# Nanobody variants against a viral cyclin domain protein

The target was a cyclin N-terminal domain-containing protein from a viral metagenome.

Target sequence: MAYSSVTKFIDYINSISVNEKIIINASNSRVKSLICMHKPQISINDYLRRIFKSEIIDVQNYDAIILHTVNLLHYLKTKGIYLNPYSSHRILSTLIMLSSKIIEEYPHSNWYWSLLCGVSLQDINIMERSMMHLLEHNLHIVISQKQALNIYKSIY

Starting nanobody, numbered sequentially along the chain: QVQLQESGGGLVQAGGSLRLSCAASERLDNVLLMGWFRQGPGKEREFAAAIQVYGPRTYYADSVKGRFTISRDNDKNTVYLQMNSLKPDDTAVYYCAALVPPKSDSPDEPEDYNYWGQGTQVTVSS

The two are predicted to dock like this:
Amino acid sequence: MAYSSVTKFIDYINSISVNEKIIINASNSRVKSLICMHKPQISINDYLRRIFKSEIIDVQNYDAIILHTVNLLHYLKTKGIYLNPYSSHRILSTLIMLSSKIIEEYPHSNWYWSLLCGVSLQDINIMERSMMHLLEHNLHIVISQKQALNIYKSIY
Amino acid sequence: QVQLQESGGGLVQAGGSLRLSCAASERLDNVLLMGWFRQGPGKEREFAAAIQVYGPRTYYADSVKGRFTISRDNDKNTVYLQMNSLKPDDTAVYYCAALVPPKSDSPDEPEDYNYWGQGTQVTVSS
């Protein structure tokens, strides 16, 4: 049941990711921390499965965290920030981490997220700070009801 | 369920070396750290070393830094502890452990480790 939601989320992520040609404004230092120098060896599909299988997120919160993450991702798209093979791992893990901090009663620390994400604690903290700036320090971004329904239908 | 099996313990003279192995029965999908703890005679179980499953980080107790090296073979689901320059104080039962998302922020707390091996004896003679 919970894995059905994760599978649909992964399918959605693949449907919106751009090809290898990077369009992100790499001169923006806040975007730079969210881009890998090399393609990660783990696929984004397996990376997302790792995050959800890890139990760092309570299963009861999967749907809420997924929908919140997609809302933030849509906001980033309006700012010209897209997923590609070099950005998807860091962008998605950071958005999921931030969504978990909003939604979970007892969210896990950045130290545990750094272990799961395969980056240093310093990098997780920079990624978090950079993402908060890109989101204009607003984790309660509300998209239109029509957009929310369309996203829900594409996932569920 | 992950089951952990240690091997490689034994008797060695001071200054010598041993290599411990810890084999996991299955993939370690939700494990974030693999580690070694040890319990000497009449002592509490204490942290020795840990290695990150999804990255390069290693952690060492001060008492073993520079002498012990932890490593991992992902293809074999196996963690190794290379122990060099052994001292009589290193005599202990060495336990392999696996950490899943826990309640504390520290690699050295035994309470945070969810899976444990049965232990392997290391004896260092003078």
């Amino acid at each position: 049941m919970a894995y059905s939601s994760v599978t649909k989320f992964i399918d959605y992520i693949n449907s919106i990711s751009v090809n290898e040609k990077i369009i992100i404004n790499a001169s923006n230092s806040r975007v730079k921390s969210l881009i890998c120098m090399h393609k990660p060896q783990i696929s984004i599909n397996d990376y997302l499965r790792r995050i959800f299988k890890s139990e760092i997120i309570d299963v009861q919160n999967y749907d809420a965290i997924i929908l919140h993450t997609v809302n933030l991702l849509h906001y980033l798209k309006t700012k010209g920030i897209y997923l590609n093979p070099y950005s998807s791992h860091r962008i998605l893990s950071t958005l999921i981490m931030l969504s978990s901090k909003i939604i979970e009663e007892y969210p896990h620390s950045n130290w545990y997220w750094s272990l799961l994400c395969g980056v240093s604690l310093q990098d997780i903290n920079i990624m978090e700070r950079s993402m908060m700036h890109l989101l204009e320090h607003n984790l309660h971004i509300v998209i239109s009801q029509k957009q929310a329904l369309n996203i829900y239908k594409s996932i569920y | 369920q992950v089951q952990l099996q240690e091997s490689g313990g034994g008797l060695v003279q001071a200054g010598g070396s041993l290599r411990l192995s810890c084999a996991a029965s299955e993939r370690l999908d939700n494990v974030l750290l693999m580690g070694w703890f040890r319990q000497g005679p009449g002592k509490e179980r204490e942290f020795a070393a840990a290695i990150q499953v999804y990255g390069p980080r290693t952690y060492y107790a001060d008492s073993v830094k520079g002498r012990f090296t932890i490593s991992r073979d992902n293809d074999k689901n196996t963690v190794y502890l290379q122990m060099n320059s052994l001292k009589p104080d290193d005599t202990a039962v060495y336990y392999c452990a696996a950490l899943v998302p826990p309640k504390s922020d520290s690699p050295d707390e035994p309470e945070d480790y969810n899976y444990w091996g049965q232990g392997t004896q290391v004896t260092v003679s003078s």

All structures and effects described here are model predictions, untested by experiment.

## 1. Ser104→Ile

Ser104, in the binder's CDR3, made a backbone hydrogen bond to target Tyr112. The predicted result of Ser104→Ile was weaker binding. The variant could not be placed reliably on the target, so the cause remained unclear.

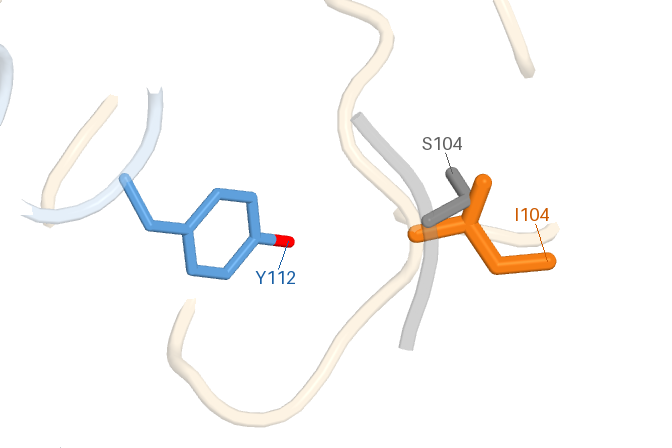
Ser104→Ile near target Tyr112, with the old side chain gray, the new one orange and target residues blue. The close-ups each come from a single predicted structure, whose polar contacts are dashed; the text follows the consensus of the predictions, so the two can differ.

## 2. Leu33→Tyr

Leu33, in CDR1, rested against target Leu115. By the model's reckoning, Leu33→Tyr made a weaker binder than the current lead, still the starting design. No dependable pose emerged; an aromatic ring may be too bulky for this leucine pairing.

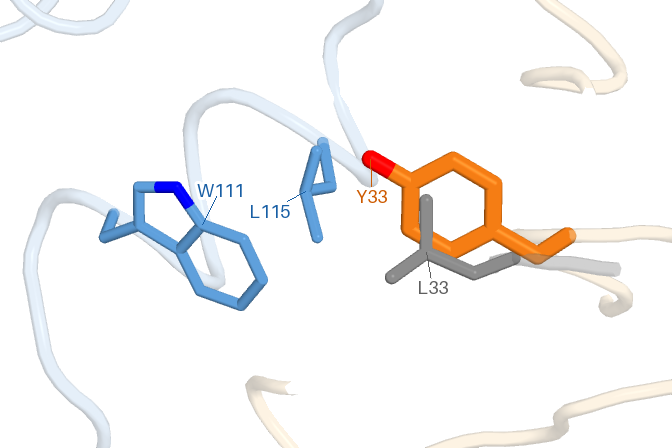
Leu33→Tyr beside target Trp111 and Leu115.

## 3. Pro101→Phe

Pro101, in CDR3, packed against target Glu55, Ile56 and His108. Pro101→Phe was predicted to be highly beneficial for binding and became the current lead.

Phe101 only grazed target Ser54, Glu55 and Tyr112, but CDR2 shifted its contacts. Binder Gln52 moved its hydrogen bond from the target backbone at Leu115 to Val119. Binder Arg57 lost its hydrogen bonds to target Ser114 and met Ser120, while binder Tyr59 settled against target Trp111. Removing the rigid proline may have let the loops seat better.

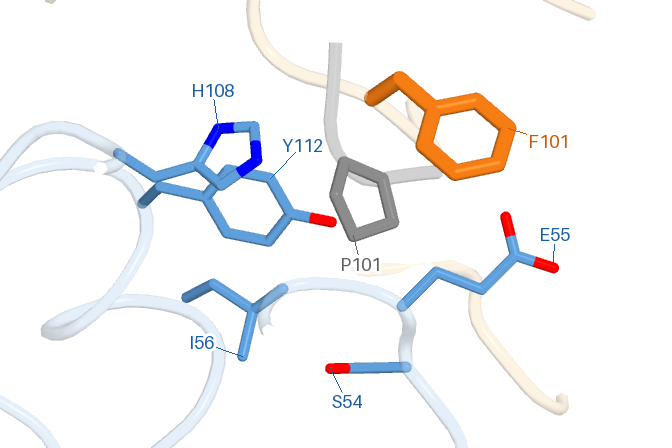
Pro101→Phe with target Ser54, Glu55, Ile56, His108 and Tyr112.

## 4. Pro102→Glu

The neighboring Pro102 lay against target Tyr112. Modeling suggested that, upon Pro102→Glu, the binder lost a great deal of affinity. Its position on the target became uncertain. Proline restrains a loop and stacks well on aromatic rings, and a flexible, charged glutamate probably served neither role.

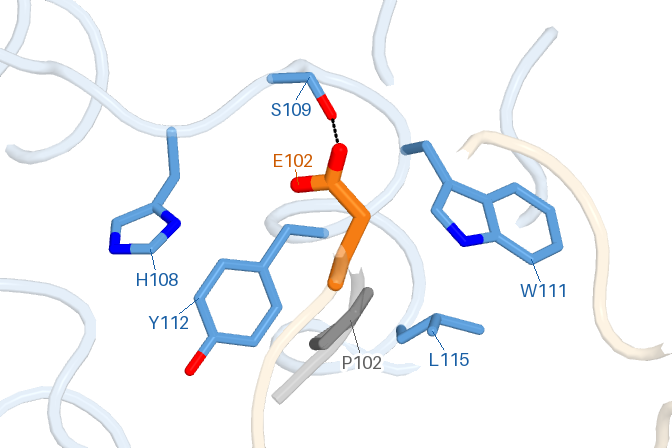
Pro102→Glu with target His108, Ser109, Trp111, Tyr112 and Leu115.

## 5. Asp29→Tyr

Asp29, in CDR1, formed a salt bridge with target Lys53. In the Asp29→Tyr variant, predicted recognition of the target was poorer than in the current lead. Tyr29 merely brushed the lysine, apparently offering little in exchange for the lost charge pair.

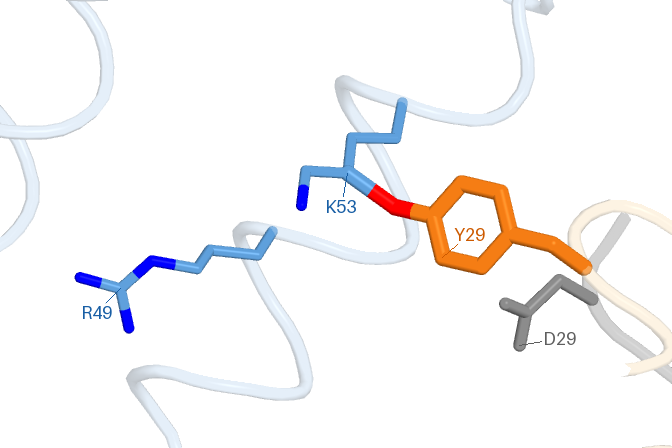
Asp29→Tyr near target Arg49 and Lys53.

## 6. Tyr54→Asp

Tyr54, in CDR2, leaned on target Arg50. What Tyr54→Asp produced in the model was much weaker binding. Yet Asp54 kept that contact and added a salt bridge to it. Binder Gln52 also gained a hydrogen bond to the backbone of target Ser114, and binder Pro56 reached target Val119. The broad aromatic ring was presumably worth more than these additions, since charged groups pay a price for shedding water.

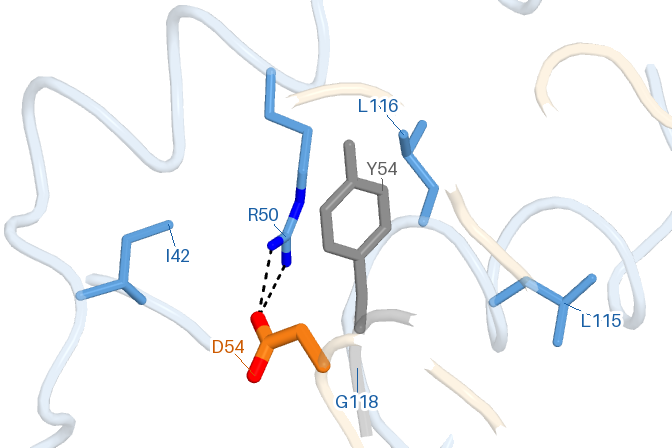
Tyr54→Asp with target Ile42, Arg50, Leu115, Leu116 and Gly118.

## 7. Asp105→Glu

Asp105, in CDR3, hydrogen-bonded to target Ser109 and touched Trp111. The model judged Asp105→Glu about as good a binder as the current lead, which was retained. Glu105 stayed against Trp111 but missed Ser109, and binder Gln52 lost its bond to target Val119. Neither hydrogen bond therefore seemed essential.

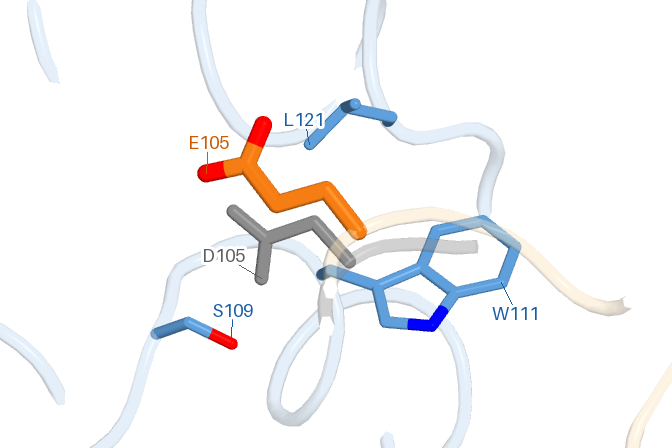
Asp105→Glu with target Ser109, Trp111 and Leu121.

## 8. Pro107→Val

Pro107, in CDR3, also sat against target Trp111. Relative to the current lead, Pro107→Val was likely detrimental to binding. Val107 hardly reached the tryptophan, and the bond from binder Gln52 to target Val119 disappeared. Proline's ring may fit the flat indole better than a branched side chain does.

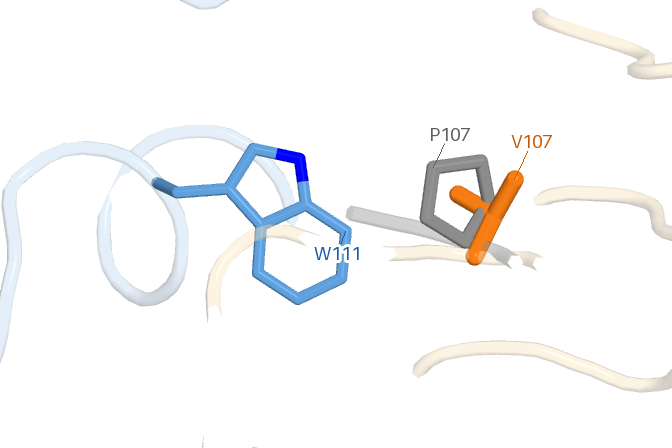
Pro107→Val beside target Trp111.

## 9. Tyr59→Phe

Tyr59 contacted target Trp111 from CDR2. Modeling indicated that Tyr59→Phe cost the binder affinity. Phe59 preserved the packing, but binder Gln52 switched from the target backbone at Val119 back to Leu115, and binder Arg57 regained a hydrogen bond to target Ser114. This resembled the starting arrangement, hinting that the hydroxyl helped position CDR2 indirectly.

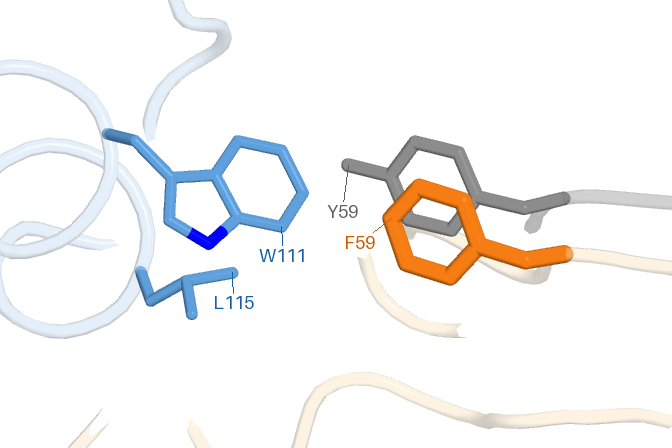
Tyr59→Phe near target Trp111 and Leu115.

## 10. Tyr54→Pro

Binder Tyr54, lying against target Arg50, was mutated again. With Tyr54→Pro, computed recognition of the target fell below that of the current lead. Pro54 still touched Arg50, while binder Gln52 picked up a hydrogen bond to the backbone of target Ser114 and contact with Gly118. As with aspartate, a small residue apparently could not replace the aromatic surface.

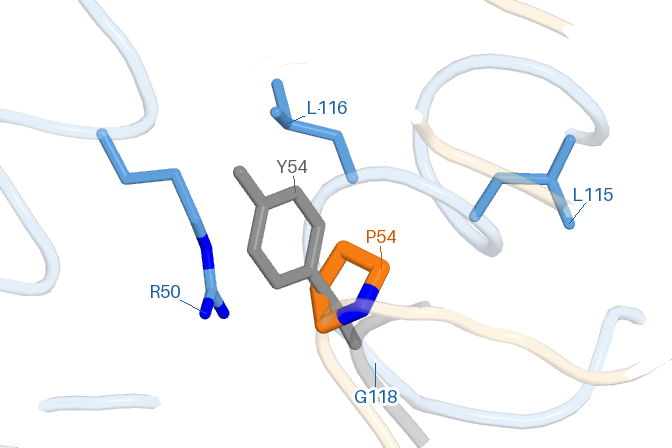
Tyr54→Pro with target Arg50, Leu115, Leu116 and Gly118.

## 11. Phe101→Lys/Ser104→Val

In CDR3, Phe101 skimmed target Ser54, Glu55 and Tyr112, and Ser104 by now only grazed target Trp111. Together, Phe101→Lys/Ser104→Val produced tighter predicted binding, and both mutations entered the current lead.

Lys101 made only light contact with Tyr112, and Val104 formed a backbone hydrogen bond to Trp111. That bond, or a positive charge near Glu55, may have helped, but neither mutation was tried alone. The similar isoleucine had fared poorly at 104, though with Pro101 still present.

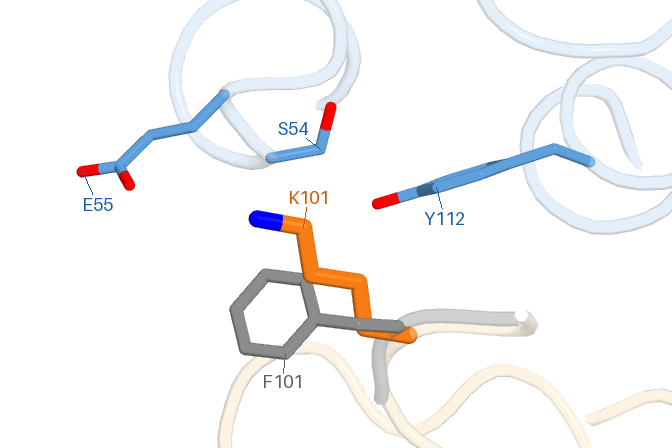
Phe101→Lys with target Ser54, Glu55 and Tyr112.

## 12. Leu33→Met/Pro102→Asp

Binder Leu33 touched target Leu115, and binder Pro102 rested on target Trp111 and Tyr112. By the model's estimate, Leu33→Met/Pro102→Asp was a far weaker binder than the current lead. No trustworthy complex was obtained. This echoed the glutamate result at 102, although the methionine could also have contributed.

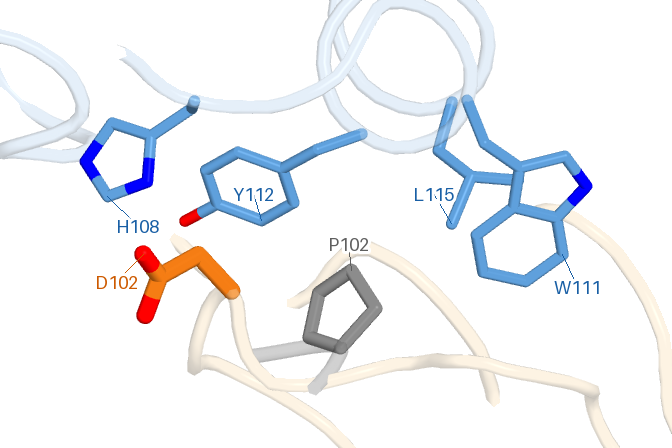
Pro102→Asp with target His108, Trp111, Tyr112 and Leu115.

## 13. Leu33→Gly

Next, binder Leu33, the partner of target Leu115, was mutated alone. Leu33→Gly was expected to be detrimental to binding. Gly33 had no lasting target contact, and binder Gln52 lost its bond to target Val119, although binder Asn30 gained contact with target Ser54. With tyrosine also unfavorable, the position seemed to suit a medium-sized hydrophobic side chain.

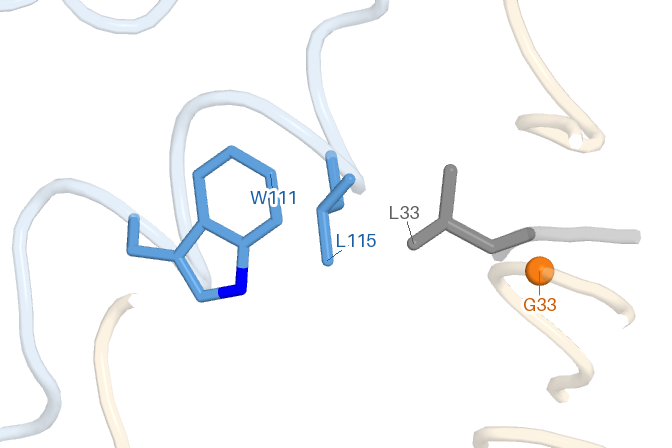
Leu33→Gly beside target Trp111 and Leu115.

## 14. Asn114→Lys

Binder Asn114, in CDR3, had no persistent contact with the target. Modeling suggested that, upon Asn114→Lys, the binder roughly retained its affinity, and the mutation was not carried forward. Lys114 also stayed clear of the target, which probably explained the indifference.

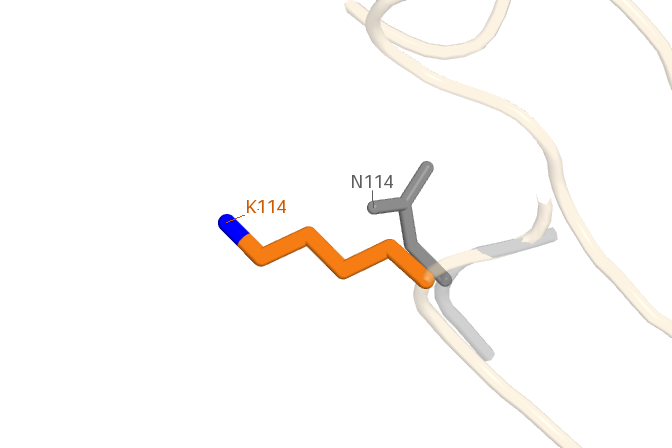
Asn114→Lys, with no target residue close enough to be drawn.

## 15. Leu33→Arg/Ser106→Gln

Binder Leu33 packed against target Leu115, while Ser106, in CDR3, lightly touched target Trp111. In the Leu33→Arg/Ser106→Gln variant, predicted recognition was far poorer than in the current lead. The model found no convincing binding position. A charged arginine beside Leu115 was a plausible cause, but its effect could not be separated from the glutamine's.

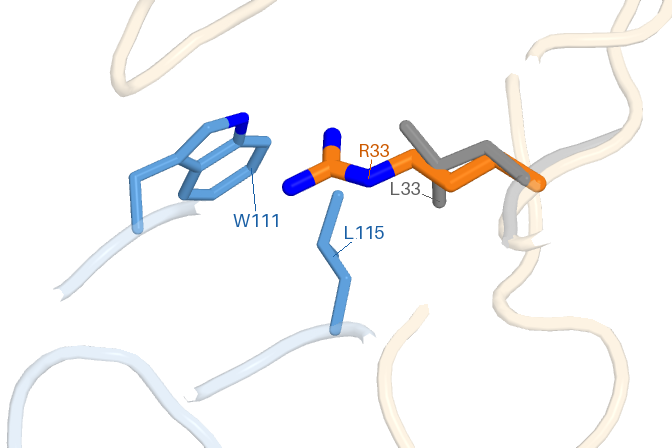
Leu33→Arg near target Trp111 and Leu115, with the variant laid onto the earlier design's pose.

## 16. Arg57→Ile

Arg57, in CDR2, lay against target Ser120. What Arg57→Ile produced was tighter predicted binding, and it became the current lead. Ile57 kept that contact and also packed against target Val119. Arginine had already lost its hydrogen bonds to target Ser114, so a compact hydrophobic side chain probably suited this loop better.

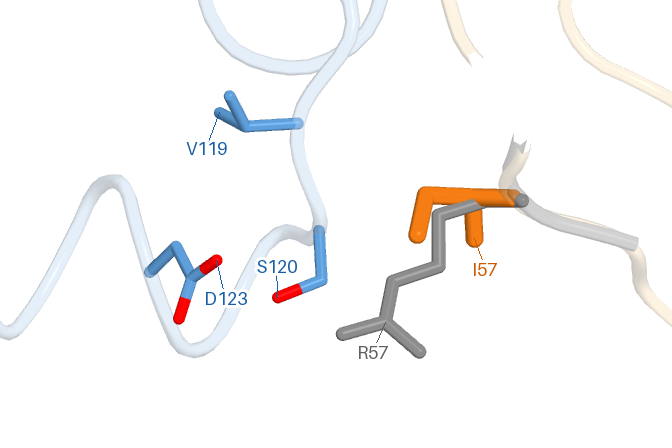
Arg57→Ile with target Val119, Ser120 and Asp123.

## The best design

The best design carried Arg57→Ile/Pro101→Lys/Ser104→Val. It had a confidently modeled interface and was predicted to bind far better than the starting nanobody.

Final sequence: QVQLQESGGGLVQAGGSLRLSCAASERLDNVLLMGWFRQGPGKEREFAAAIQVYGPITYYADSVKGRFTISRDNDKNTVYLQMNSLKPDDTAVYYCAALVKPKVDSPDEPEDYNYWGQGTQVTVSS

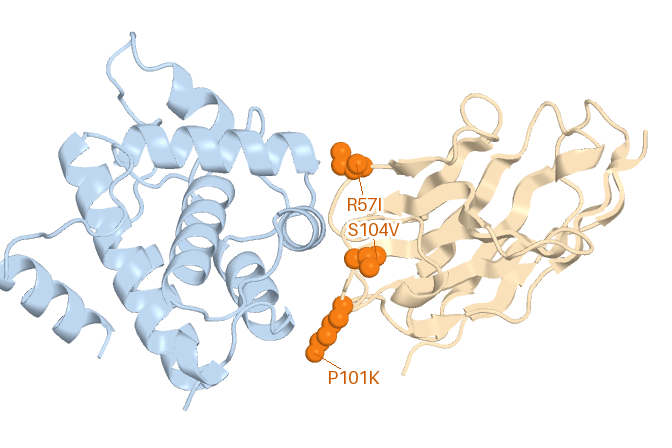
The final complex, with the target pale blue, the binder pale orange and side chains that differ from the start as orange spheres.

## What the target wants from a binder

The predictions favored close packing around the target helix bearing Trp111, Tyr112, Leu115 and Leu116. In the final model, binder Tyr59, Pro102, Asp105 and Pro107 surrounded Trp111, and binder Val104 made a backbone hydrogen bond to it. Binder Leu32, never varied, covered the other three residues. Prolines were preferred at binder positions 102 and 107, and tyrosine over phenylalanine at 59, while 105 accepted either acid.

In CDR2, the models favored an aromatic ring at 54, against target Arg50 and Leu116, and hydrophobic isoleucine at 57, against target Val119 and Ser120. Binder Gln52 packed against target Leu115 and Gly118 and hydrogen-bonded to the Val119 backbone.

Binder position 101 did better without proline, and its lysine ultimately formed a salt bridge with target Glu55. Asp29 and Leu33 were also best left in place, although neither was among the final model's main contacts.

The predictions argued against acids at binder position 102, much larger or smaller residues at 33, and trading the ring at 54 for a small side chain, even one that added a salt bridge.